Side-chain requirements of a minibinder against an Acidilobus ThiS family protein

The site on this ThiS family protein from Acidilobus combines aliphatic side chains on β-strands with glycine-rich loops that offer little besides backbone. A binder has to cover the nonpolar surface without stranding the nearby amides, carbonyls and lysines away from water or another partner. All structures and binding outcomes here are computational predictions, and none comes from an experiment.

Target sequence: MGKVKVKFLGYIADLAGASEAEVDVEGEARVEDIAPVIRKLRRSDYVLLVDGKGAEPNTPVRPGSVVVILPETGGG

Starting binder, 76 residues: MSREELYRRMVRRAEGMDDPRIRELLSELIRAYAEGGRRGVRRFMRAFIRGAANNPNVSIEALEAVVDFAEAVARQ

The two are predicted to dock like this:
């Protein structure tokens, strides 16, 4: 068991109720399970980065990784 | 808030950054806003996110600052 760190940027932090979280993960988990706040958003509303690389909601992550979730700026 | 006032606030924020690389990045964003308004910022953000997704050296501090600026512009 280990931890995955999640950083919520921009208005997503308000929606998540925190600017960051640490989630206990055994083996691996999908981003969408670690950060359920994105279920409240359309896929086009945000960008996912895992360890600095582009990712998808179903991307597997393991302990020690950092997930960053930031607003997609296409609407303004 | 006027476009000119938002511009001045963005300049002050950039000048307050300790890391010169982040100051330069914010200066590029500010220039995009001055030259193209909301559309200029949108173009900058698309390029920035694409670069960040392909270059894991982009710091979280830089991501936070850039996202904050983009949201301030969008709220006008």
């Amino acid at each position: 068991m280990g931890k995955v760190k999640v950083k919520f940027l921009g208005y997503i932090a308000d929606l998540a109720g925190a600017s960051e979280a640490e989630v206990d993960v055994e083996g691996e988990a999908r981003v969408e399970d670690i950060a359920p706040v994105i279920r409240k958003l359309r896929r086009s509303d945000y960008v996912l980065l895992v360890d600095g690389k582009g990712a998808e909601p179903n991307t597997p992550v393991r302990p020690g990784s950092v997930v960053v979730i930031l607003p997609e700026t296409g609407g303004g | 808030m006027s476009r000119e006032e938002l511009y001045r606030r963005m300049v002050r924020r950039a000048e307050g950054m300790d890391d010169p690389r982040i100051r330069e990045l914010l200066s590029e964003l500010i220039r995009a806003y001055a030259e193209g308004g909301r559309r200029g910022v949108r173009r900058f953000m698309r390029a920035f996110i694409r670069g960040a997704a392909n270059n894991p050296n982009v710091s979280i501090e830089a991501l936070e600052a850039v996202v904050d600026f983009a949201e301030a512009v969008a709220r006008q």

The binder meets the target with its third and fourth helices. Each mutant is made from, and compared with, the best design so far, called the template.

V67A shortens a valine on binder helix 4 that rests against Leu9, Leu70 and Pro71 of the target. The mutant is predicted to bind far worse and is set aside. It has no reliably modelled complex, but the two lost methyl groups probably fill space between those nonpolar residues that alanine leaves empty.

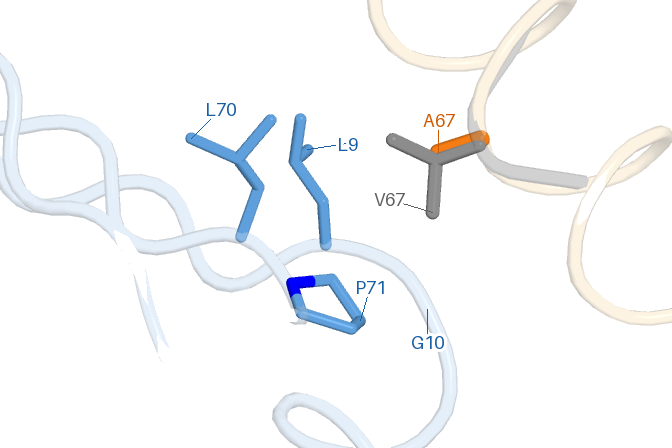
V67A laid onto the template pose, with the old side chain gray, the new one orange, and target Leu9, Gly10, Leu70 and Pro71 blue. The close-ups each come from a single predicted structure, whose polar contacts are dashed; some don't hold up in repeat predictions, and the text doesn't count them.

E71N alters a helix 4 glutamate that lies against target Gly10 and Tyr11 and hydrogen bonds to the Tyr11 backbone. Predicted affinity is lower, so the glutamate stays. Asparagine bonds instead to the backbone of target Phe8 and Gly10, and the pose shifts. New contacts form with target Leu49, Val66 and Val68, but binder Val67 leaves target Leu70 and Pro71, and binder Glu64 leaves target Leu9. The shorter side chain seems to find its partners at the expense of the original packing.

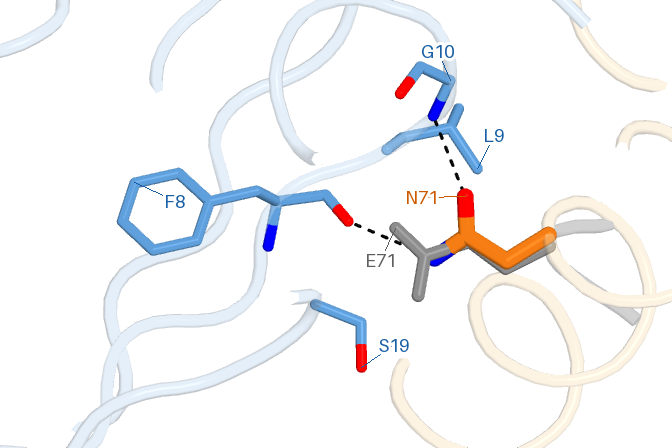
E71N, with the template laid onto the new pose, beside target Phe8, Leu9, Gly10 and Ser19.

R38M replaces a helix 3 arginine that only grazes the target's terminal Gly76. The mutant ranks about the same, and the template is unchanged. Methionine finds no lasting contact, although binder Pro56 now meets target Gly52. The positive charge at this edge apparently contributes little.

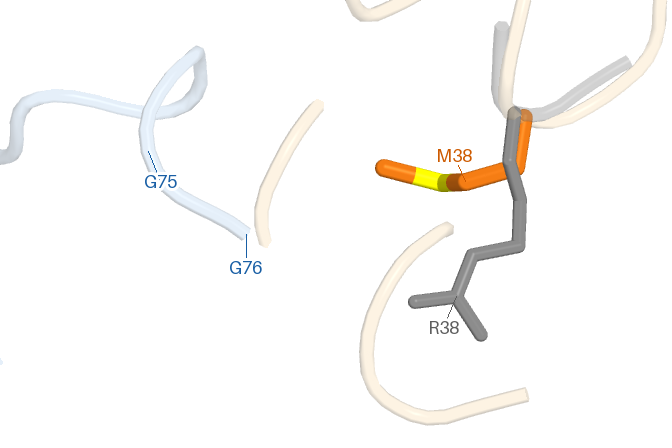
R38M near target Gly75 and Gly76.

L63Y puts tyrosine in place of the helix 4 leucine that contacts target Leu49. The result is a large predicted loss, and the mutation is dropped. The binder can no longer be placed with confidence. A rigid ring tipped with a hydroxyl may be too bulky or too polar for this aliphatic surface.

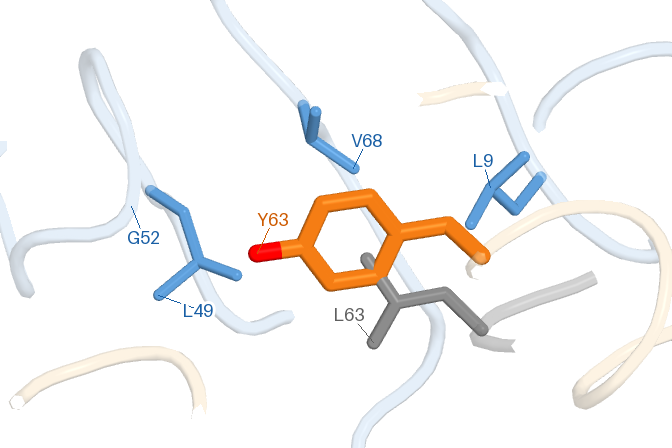
L63Y with target Leu9, Leu49, Gly52 and Val68.

L63V gives the same position, opposite target Leu49, a smaller aliphatic residue. This mutant also ranks far worse, and leucine remains. No dependable pose emerges. Valine has less reach and is less favorable in a helix, which suggests that hydrophobicity alone is insufficient here.

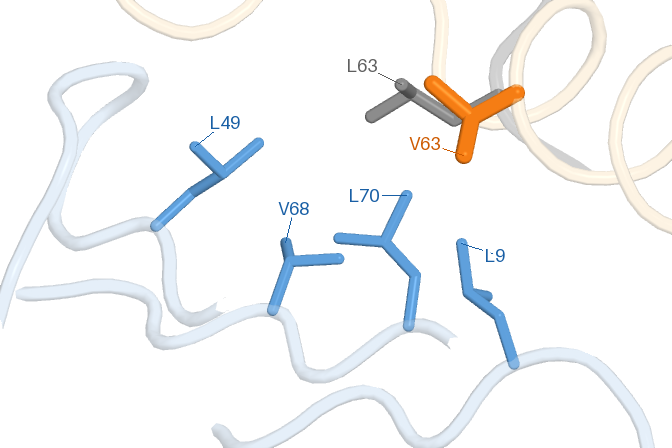
L63V laid onto the template pose, with target Leu9, Leu49, Val68 and Leu70.

A53Q lengthens a helix 3 alanine that only brushes target Leu49, Gly52, Lys53 and Gly54. The mutant is predicted to bind better and becomes the template. Binder Gln53 lies against target Val47 and Gly54, its backbone hydrogen bonds to that of Gly54, and binder Pro56 settles on target Gly52. Because the new bond joins main-chain atoms, the side chain probably helps by filling a gap and steadying the two backbones together.

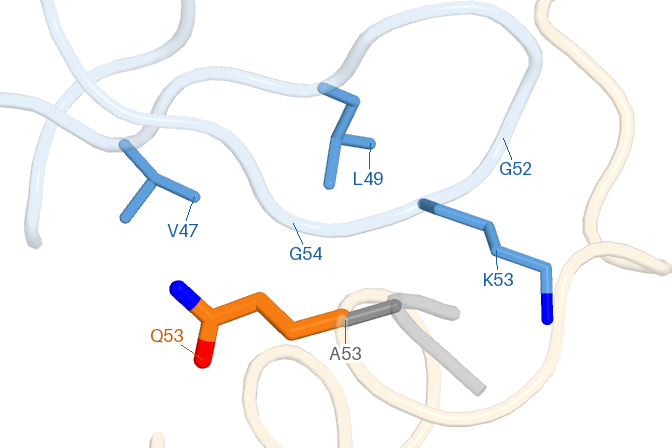
A53Q with target Val47, Leu49, Gly52, Lys53 and Gly54.

P56T changes the proline in the loop between binder helices 3 and 4, which touches target Gly52 and Lys53. Predicted affinity is higher, and the template now carries A53Q/P56T. Threonine itself only skims target Gly52. Elsewhere, binder Arg46 hydrogen bonds to the target Gly74 backbone, binder Ala70 meets target Thr73, and binder Glu64 regains a salt bridge to target Lys7 seen in the starting design. A less constrained loop may let both helices seat more closely.

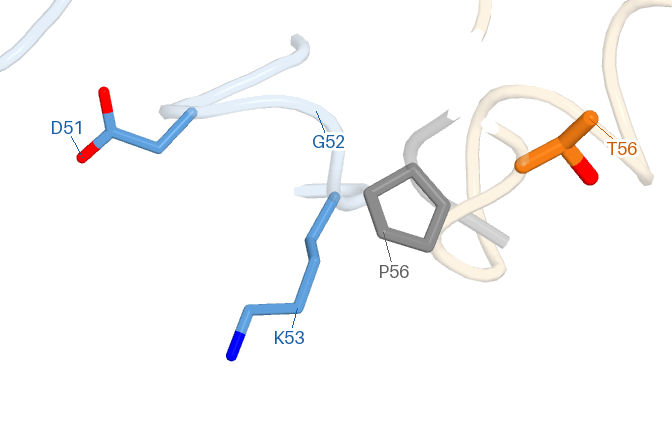
P56T beside target Asp51, Gly52 and Lys53.

Y33F removes the hydroxyl from a helix 2 tyrosine that has no persistent contact with the target. Predicted binding is essentially unchanged, and the mutation is not kept. Phenylalanine is likewise off the interface, so the hydroxyl appears to matter little.

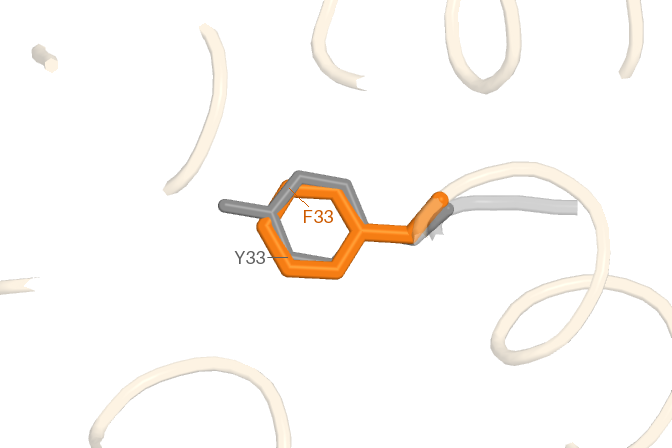
Y33F, with no target residue close enough to draw.

E64D takes one methylene from the helix 4 glutamate that pairs with target Lys7 and leans on target Leu9. The mutant ranks worse, leaving the template as it is. Aspartate keeps the Leu9 contact but loses the salt bridge. Since the charge is the same, shorter reach is the likely cause.

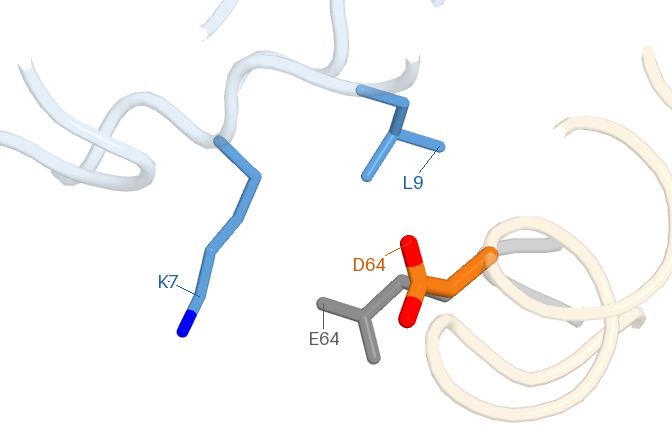
E64D with target Lys7 and Leu9.

E71K reverses the charge of the binder glutamate that sits against target Gly10 and bonds to the backbone of target Tyr11. A large predicted loss follows, and Glu71 is retained. The modelled complex is too uncertain to interpret. A carboxylate can accept a hydrogen bond from a backbone NH, whereas the lysine side chain can only donate. Together with E71N, this suggests that the position needs an acceptor at glutamate's length.

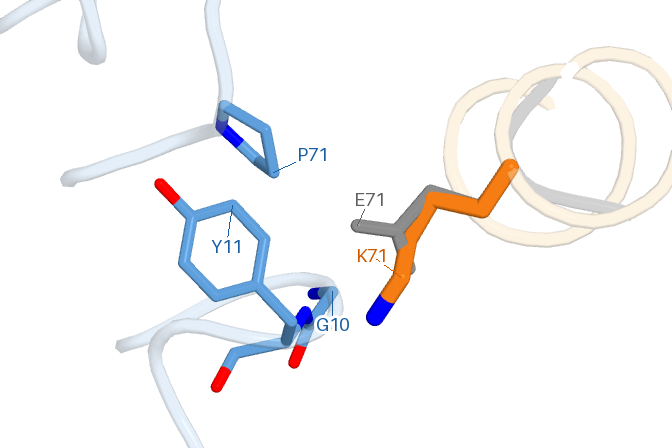
E71K laid onto the template pose, with target Gly10, Tyr11 and Pro71.

L63F exchanges the binder leucine on target Leu49 for an aromatic residue with no hydroxyl. Predicted affinity is far lower, and the mutant is discarded. It yields no trustworthy pose. The hydroxyl is therefore unlikely to be the whole problem in L63Y, and the size or flatness of the ring is a more plausible shared cause.

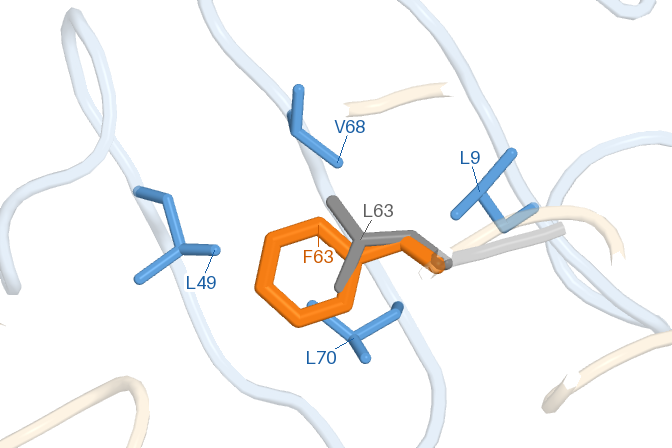
L63F with target Leu9, Leu49, Val68 and Leu70.

L63N swaps that leucine, still facing target Leu49, for a polar residue of similar branching. The mutant is predicted to bind far worse and is not carried forward. Its placement on the target is unresolved. Burying an amide against hydrocarbon would cost hydrogen bonds to water with little in return, which may explain why a similar outline is not enough.

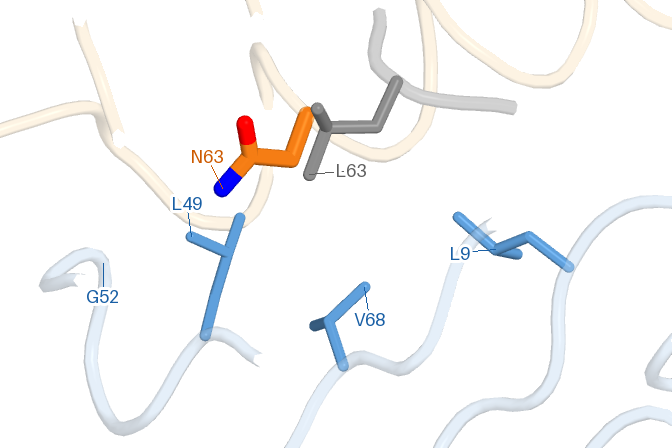
L63N with target Leu9, Leu49, Gly52 and Val68.

L63V recurs, now on the A53Q/P56T template, again shortening the side chain that meets target Leu49. It ranks far worse, and the template stands. As before, no credible pose is found, so the improvements in helix 3 and the loop do not appear to compensate for losing leucine.

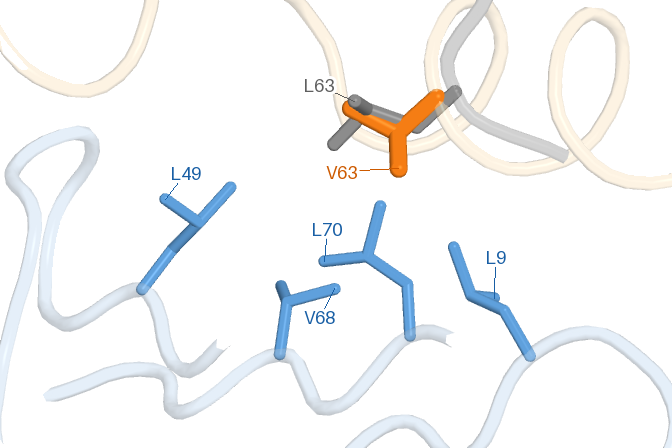
L63V laid onto the A53Q/P56T pose, with target Leu9, Leu49, Val68 and Leu70.

A52M enlarges a helix 3 alanine that lightly touches target Leu49, Gly52 and Lys53. The predicted loss is large, and alanine stays. Methionine lies on target Leu49, but binder Leu63 loses its contact with that residue, and the bridge from binder Glu64 to target Lys7 breaks. Added contacts from binder Arg42 and Thr56 to target Gly76 and Gly52, respectively, do not offset this. Methionine seems to compete with Leu63 for the same surface.

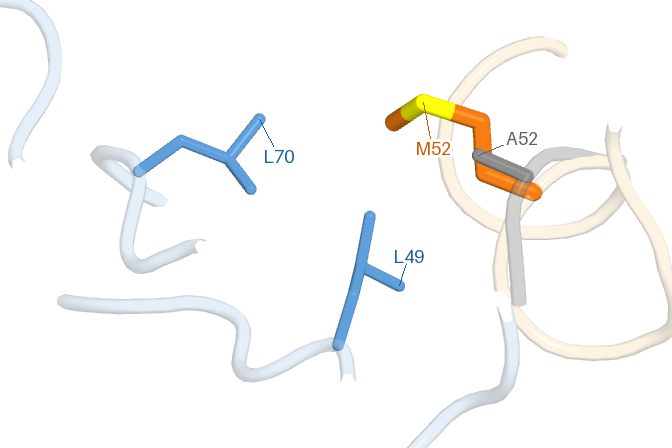
A52M with target Leu49 and Leu70.

L29Q makes a helix 2 leucine polar, at a position with no sustained target contact. This brings a predicted gain, and the mutation joins the template. Glutamine does not engage the target either, so the contacts do not explain the result.

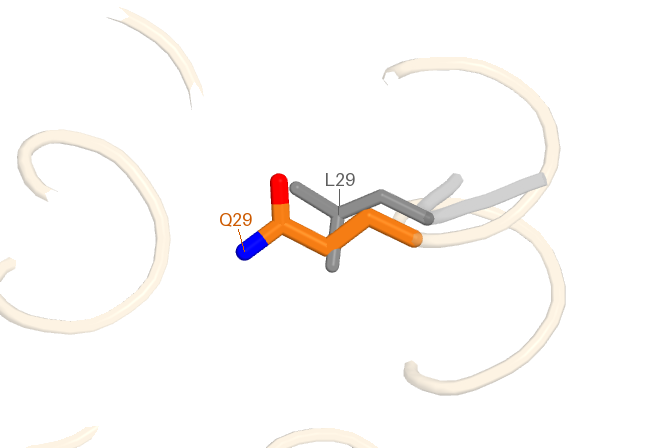
L29Q, with no target residue near enough to appear.

Q53N shortens the binder glutamine that, in this template, covers target Val47, Leu49 and Gly54 and shares a backbone hydrogen bond with Gly54. The mutant is predicted to bind worse, so glutamine is kept. Asparagine makes only glancing contact with those residues and target Leu48, and the hydrogen bond is gone. Binder Ile49, Ala52 and Asn55 pick up target Glu72, Leu49 and Lys53, respectively, without making up the difference. As both alanine and asparagine rank below glutamine, length probably matters more than simply having an amide.

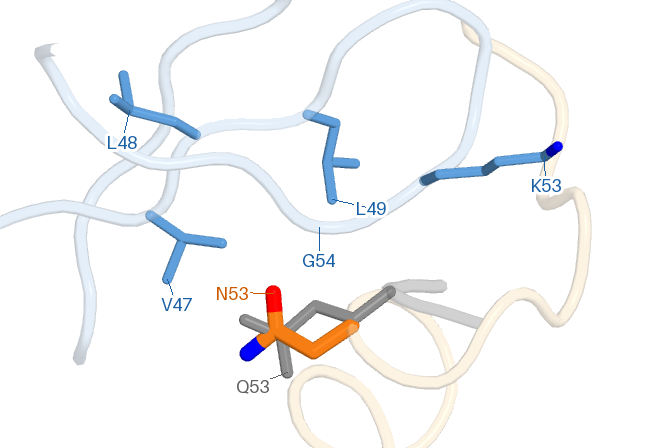
Q53N with target Val47, Leu48, Leu49, Lys53 and Gly54.

The best design overall is L29Q/A53Q/P56T. It is predicted to bind far better than the starting binder, and its interface is modelled with confidence.

Final sequence: MSREELYRRMVRRAEGMDDPRIRELLSEQIRAYAEGGRRGVRRFMRAFIRGAQNNTNVSIEALEAVVDFAEAVARQ

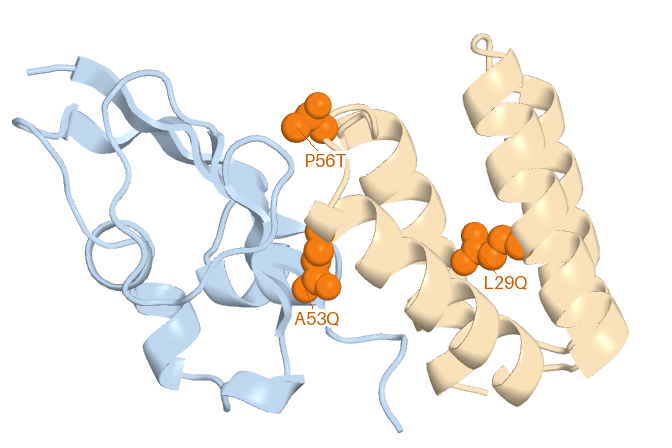
The final complex, with the target pale blue, the binder pale orange and the L29Q/A53Q/P56T side chains as orange spheres.

The predictions favor a closely fitted aliphatic center on binder helix 4, with Leu63 on target Leu49 and Val67 against target Leu9, Leu70 and Pro71. The aromatic, smaller and polar replacements tried at position 63 all bring large predicted losses, as does alanine at 67. Around this center, binder Ile60 covers target Lys7 and Val68, binder Ile49 meets target Val47, and binder Arg42, Met45, Arg46 and Ala70 line target Thr73 and Gly74, although no mutant tests these positions.

At the rim, the predictions favor polar side chains with enough reach. Binder Glu71 bonds to the target Tyr11 backbone, and binder Gln53 spans target Val47, Leu49 and Gly54. Glutamate is preferred to aspartate at binder position 64, beside target Leu9, though its salt bridge to target Lys7 comes and goes and is absent from the final model. Threonine in the binder loop at 56 and glutamine at 29 are also favored, apparently for indirect reasons. The changes to avoid are shortening the polar contacts, placing lysine at 71, and crowding binder Leu63 with a large residue at 52.